The target was a MafI family immunity protein from Suttonella indologenes.

Target sequence: MMIARIVRNLKIKNKLLFIFDKYKEQFSKTDLPYFINDEIELVEYGEYAIALENFCSNLYEFNVKIFQEDLEIIKECATLMKLKEETWNFIETI

Starting nanobody, numbered sequentially along the chain: DVQLVESGGGLVQPGGSLRLSCAASESSVKVKGYAWYRQGPGEQRELVAVIWVEMPYYYADSVKGRFTISRDNAKNMVYLLMSNLRPEDTAVYYCNQFDTQPWGQGTQVTVSS

Here is the predicted structure of the unmutated complex.
Amino acid sequence: MMIARIVRNLKIKNKLLFIFDKYKEQFSKTDLPYFINDEIELVEYGEYAIALENFCSNLYEFNVKIFQEDLEIIKECATLMKLKEETWNFIETI
Amino acid sequence: DVQLVESGGGLVQPGGSLRLSCAASESSVKVKGYAWYRQGPGEQRELVAVIWVEMPYYYADSVKGRFTISRDNAKNMVYLLMSNLRPEDTAVYYCNQFDTQPWGQGTQVTVSS
């Protein structure tokens, strides 16, 4: 019945995996070199909100700046998951 | 900035075949999934088929057994092979990353004798 829910979940998953793959190399040189692999695993298990929250928190922790277009993707995912703006409003862009 | 461009539509007789193409932007980061949608005259856009990574994930009941979704990652192409076409398959076909703006112009498929 829930085609709309399936599409919404695939949309979120598609966007999260794209962002995580894009920034994976930057985290591989930190104190948490396997962090992105762990977040990808969370996404594969359907834990999208936790994965996004962890990713955003570690952008702050490791002072990683992202492109504005990628921040818009993060905002869209947060909105789809009904997460608070505090999830991403501290992220710095290039 | 143009990301997804549909092509391959046309006029075909009932029972005919067409292969639709979707050209995606080149990127070092591969997008995991794509969908084909269609919108017939006076109808809402409906999901037709989904591919995830390299495997078909979903087909609408109305197209099962007749349509095949596939992709070529080396060329950044997604395809919809349509066989045994019927007049009710007449629609504008769109490829998209799951109901995500912006939508392309689509490609018109018209099945008529």

All structures and binding changes described here were computed predictions, not measurements.

## Variant 1: S27P and F98Y

Swapping in S27P and F98Y made the nanobody a much poorer predicted binder than the starting design, which served as the reference. In CDR1, S27 had grazed target F18, whereas proline made no lasting contact. In CDR3, tyrosine kept the contacts of F98 with target L10, K11 and N14 and added V7, while binder W52 also reached target L17. These extra contacts did not explain the decline, and both swaps were dropped.

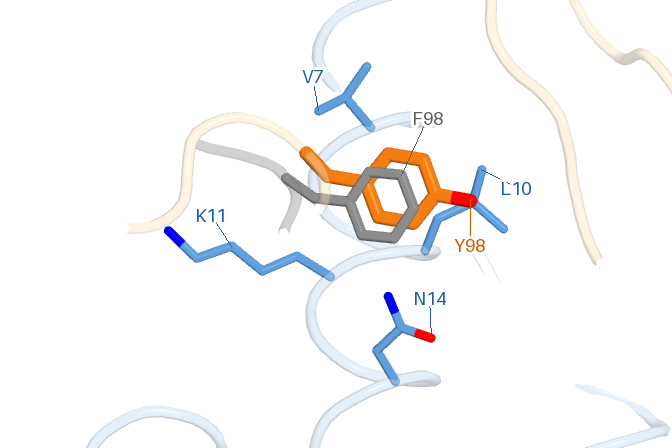
F98Y beside target V7, L10, K11 and N14, with the old side chain in gray, the new one in orange and the target's residues in blue. Only one of the repeated predictions is pictured each time, with dashes for its possible hydrogen bonds; the description keeps to bonds found in a majority of the models.

## Variant 2: K32S and F98L

Carrying K32S and F98L, the binder formed a far weaker predicted interaction than the reference. K32, in CDR1, had made a backbone hydrogen bond with target N14 and lain against L17, while F98 had covered target L10, K11 and N14. The variant could not be placed reliably on the target. Both swaps shortened a contacting side chain, so lost packing was plausible, though neither could be blamed individually.

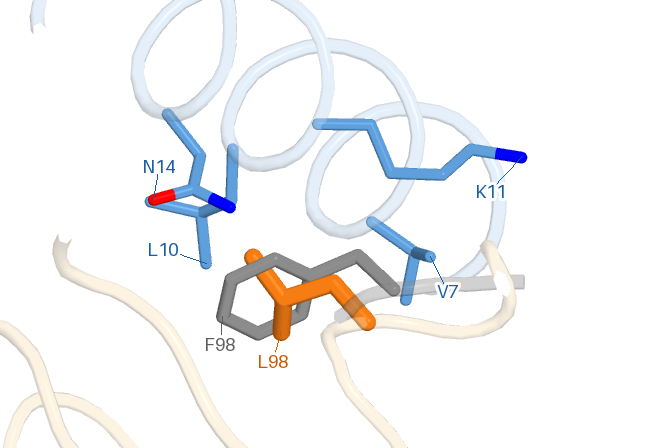
F98L with target V7, L10, K11 and N14.

## Variant 3: G33A and Y57F

Applied to the reference, G33A and Y57F strongly disfavored predicted binding. G33, in CDR1, had formed a backbone hydrogen bond with target N14, and Y57, in CDR2, had rested on target L10. No dependable arrangement emerged for the new complex. An added methyl might have crowded that close backbone approach, or the tyrosine hydroxyl might have mattered.

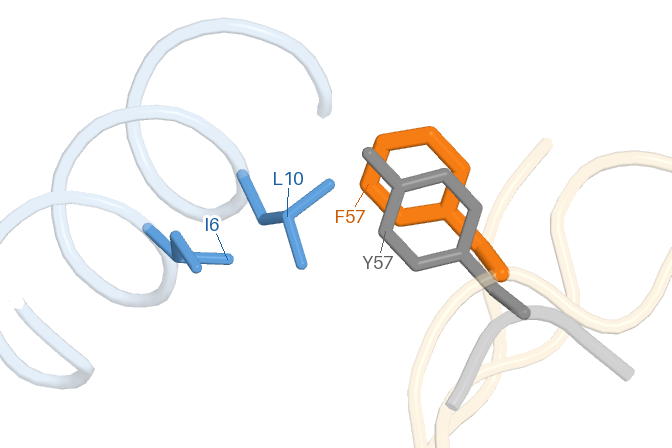
Y57F with target I6 and L10.

## Variant 4: D99K

Introducing D99K gave a large decline in predicted binding. D99, in CDR3, had shared a backbone hydrogen bond with target K11, and with lysine there the binder's position became uncertain. This stretch of the target was rich in lysines, so replacing a negative charge with a positive one probably made for a poor electrostatic match.

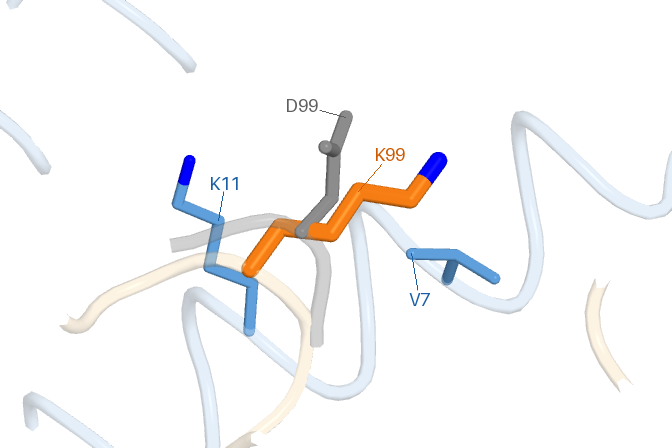
D99K near target V7 and K11, with the variant laid onto the earlier design's pose.

## Variant 5: K32R and D99G

The complex with the K32R and D99G variant was predicted to hold together far less tightly than the reference. Arginine preserved the contacts of K32 with target N14 and L17 and added a salt bridge to D21. Glycine, however, lost the hydrogen bond to target K11 and only skimmed that residue. Elsewhere, binder V50, W52 and T100 gained contacts with target L10, L17 and K15, respectively. Losing the aspartate may have outweighed these additions, and the pair was discarded.

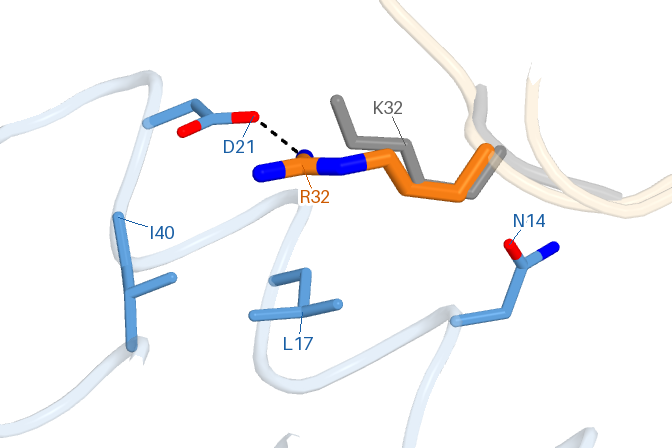
K32R with target N14, L17, D21 and I40.

## Variant 6: W52Y and T100Y

Together, W52Y and T100Y made the nanobody bind much worse in the prediction. W52, in CDR2, had spread over target L10, K13 and N14, while T100, in CDR3, had only brushed target K11 and K15. The variant had no trustworthy modelled placement. A smaller ring at 52 could have covered less of the helix, and extra bulk at 100 could have interfered too.

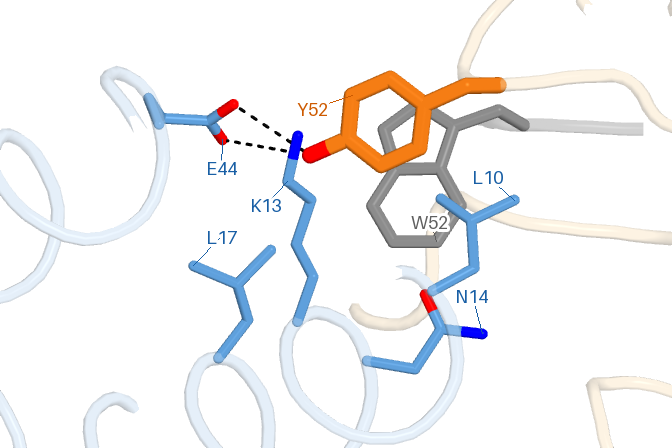
W52Y with target L10, K13, N14, L17 and E44.

## Variant 7: Y57D and T100P

With Y57D and T100P, the binder's computed interaction was much weaker than that of the reference. Y57 had leaned on target L10 and T100 had lightly met target K11 and K15, but the new contacts could not be established. Aspartate was chemically a poor partner for leucine, and proline might have distorted CDR3 next to D99. Either could have contributed.

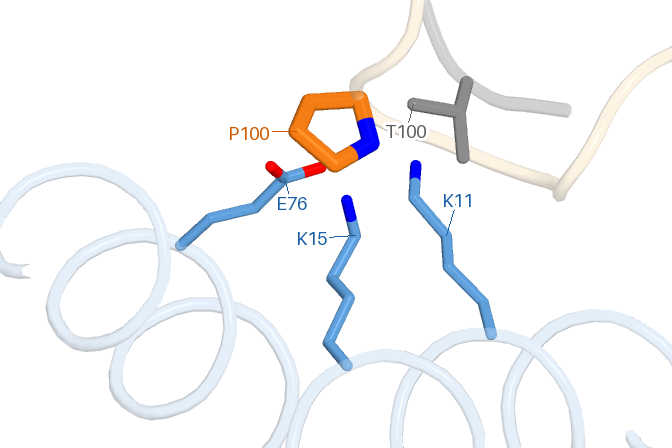
T100P near target K11, K15 and E76, with the variant laid onto the earlier design's pose.

## Variant 8: W52L

On its own, W52L heavily disfavored predicted binding. Tryptophan had contacted target L10, K13 and N14, whereas the leucine variant found no convincing fit. Because leucine was also hydrophobic, this suggested that the position needed the broad, flat indole ring, which could span both a leucine and the hydrocarbon stem of a lysine.

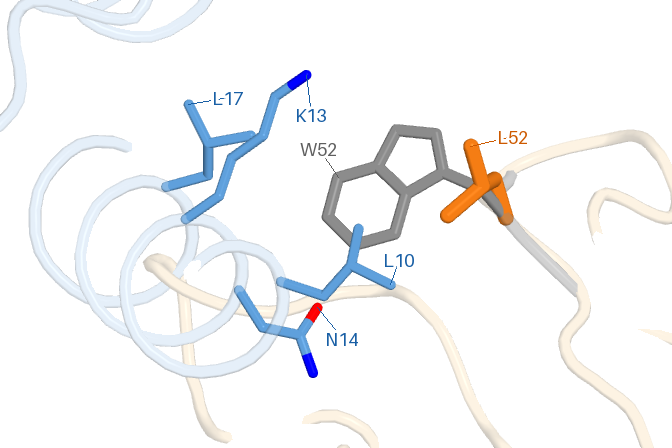
W52L near target L10, K13, N14 and L17, with the variant laid onto the earlier design's pose.

## Variant 9: K32R and Q97M

Introducing K32R and Q97M brought an improvement in predicted binding, and this variant became the reference. Arginine again retained the backbone hydrogen bond with target N14 and the packing against L17, and its guanidinium group formed a salt bridge with D21. In CDR3, methionine made only glancing contact with target K11 and N14, just as Q97 had. The salt bridge was the most visible explanation, but neither swap was tested alone, so the credit belonged to the pair.

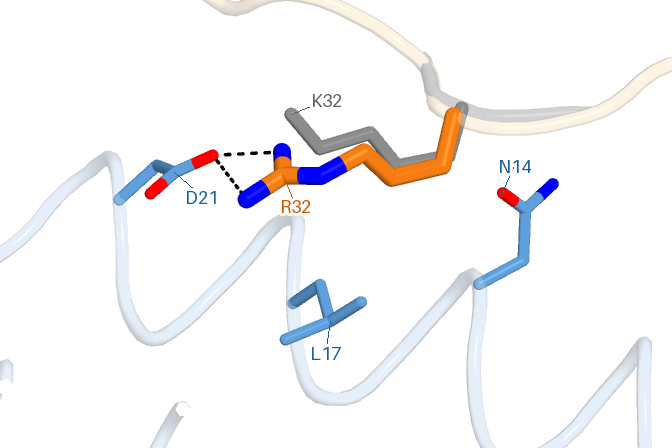
K32R with target N14, L17 and D21.

## Variant 10: K30P

The K30P variant was predicted to bind the target more tightly than the reference. K30, in CDR1, had made no persistent contact. Proline lightly touched target F18 and D21, and neighboring binder V29 picked up a contact with D21 relative to the reference. Since proline restricts the backbone, it may have held the loop in a useful shape. The new reference carried K30P, K32R and Q97M.

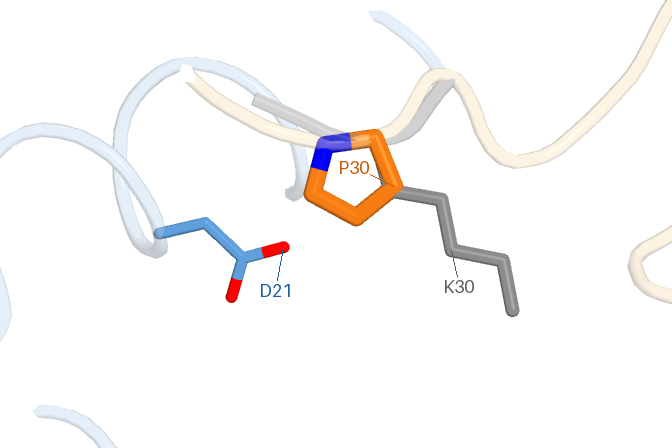
K30P with target D21.

## Variant 11: D99G

D99G made the nanobody a much worse predicted binder. The aspartate had supported the backbone hydrogen bond with target K11, and without it the complex could not be modelled with confidence. Glycine removed the negative charge and probably loosened the loop. Here the swap stood alone, which supported the suspicion that it had also hurt variant 5.

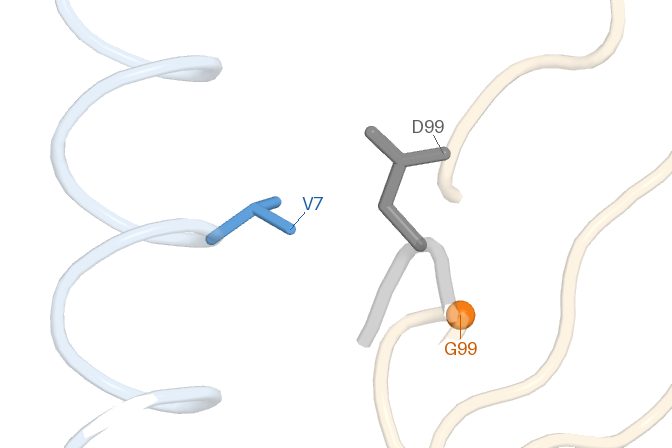
D99G with target V7.

## Variant 12: P30S and D99E

Carrying P30S and D99E, the binder had a far weaker predicted hold on the target than the reference. Serine sat against target F18, where proline had only grazed F18 and D21. Glutamate kept the backbone hydrogen bond with target K11 and also reached V7. Meanwhile, binder V29 lost its contacts with target F18, D21 and K22. This fitted a role for proline in positioning CDR1, although the longer acid at 99 could also have shifted the binder. Neither swap was kept.

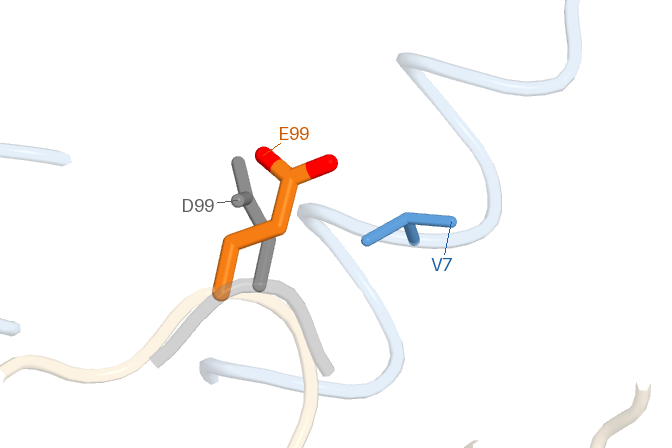
D99E with target V7.

## Variant 13: Y58H

Applied to the reference, Y58H was roughly neutral for predicted binding. Y58, in CDR2, had lain against target I3, and the smaller histidine made only faint contact there. Close packing at this edge of the interface therefore seemed to contribute little. The reference kept its tyrosine.

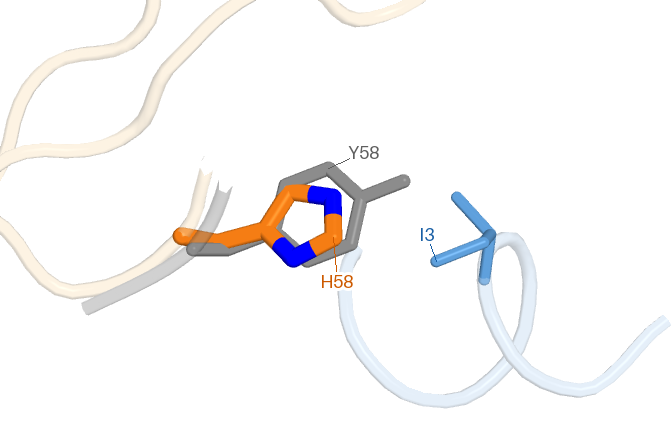
Y58H with target I3.

## Variant 14: S27Q

Introducing S27Q produced no real shift in predicted binding. Serine had just reached target F18 from CDR1, and the longer glutamine settled against the ring. The cost of fixing a flexible polar side chain in place may have offset the added contact. The swap was not carried forward.

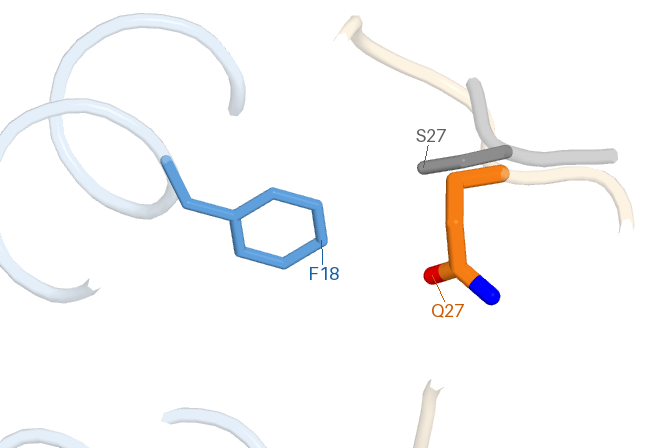
S27Q with target F18.

## Variant 15: G33Y and Y57N

The complex with the G33Y and Y57N variant was predicted to be much less tight than the reference. G33 had hydrogen-bonded through the backbone with target N14 and Y57 had covered target L10, but the variant's placement was unresolved. As in variant 3, position 33 gained a side chain while position 57 lost its tyrosine, so crowding at one could not be separated from altered packing at the other.

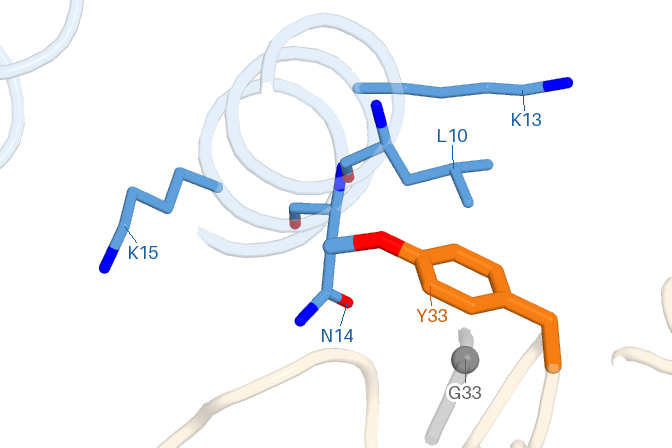
G33Y with target L10, K13, N14 and K15.

## Variant 16: V29I and V50I

V29I and V50I left the nanobody's predicted binding about the same. In CDR1, isoleucine met the same target residues as V29, namely F18, D21 and K22. In CDR2, isoleucine turned the light touch of V50 on target L10 into fuller packing. The slightly larger hydrophobic side chains were accommodated without a net benefit, and the reference stood.

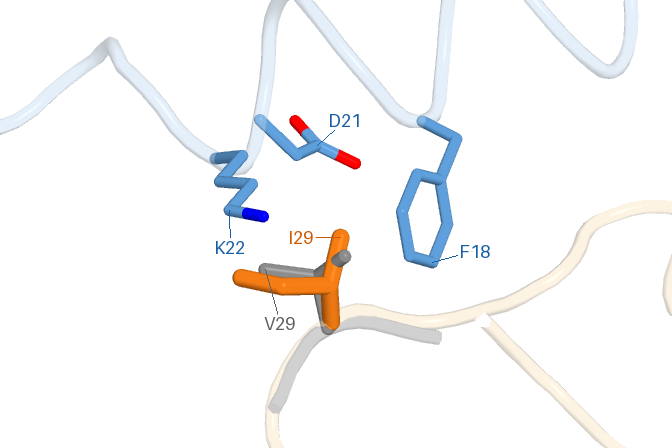
V29I with target F18, D21 and K22.

## The final design

The best design was variant 10, with K30P, K32R and Q97M. It had a confidently modelled interface and was predicted to bind better than the starting nanobody.

Final sequence: DVQLVESGGGLVQPGGSLRLSCAASESSVPVRGYAWYRQGPGEQRELVAVIWVEMPYYYADSVKGRFTISRDNAKNMVYLLMSNLRPEDTAVYYCNMFDTQPWGQGTQVTVSS

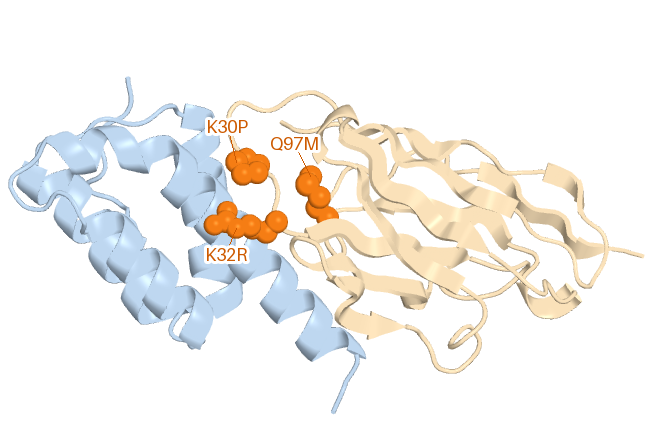
The whole final complex, with the target in pale blue, the binder in pale orange and the side chains that differ from the start as orange spheres.

## What the target wanted

The predictions favored a binder that followed the target's helical surface from I3 to K22. At the center, they favored aromatic cover for target L10, supplied by binder W52, Y57 and F98, and backbone hydrogen bonds to target N14 from binder R32 and G33. The clearest single-swap evidence supported tryptophan at 52 and aspartate at 99, beside target K11. G33, Y57 and F98 looked worth preserving, though they were only ever changed in pairs of swaps.

Toward target L17, F18, D21 and K22, the predictions favored proline at binder position 30, with small hydrophobic residues at 29 and 31 resting against F18. Arginine at 32, bridging to target D21, was favored together with methionine at 97. Histidine at 58, glutamine at 27 and paired isoleucines at 29 and 50 were tolerated without gain.

The changes to avoid, by these predictions, were shrinking W52, removing or reversing the charge of D99, and giving G33 a side chain while replacing Y57. Extra contacts alone were a poor guide, since several variants gained them with no improvement in predicted binding.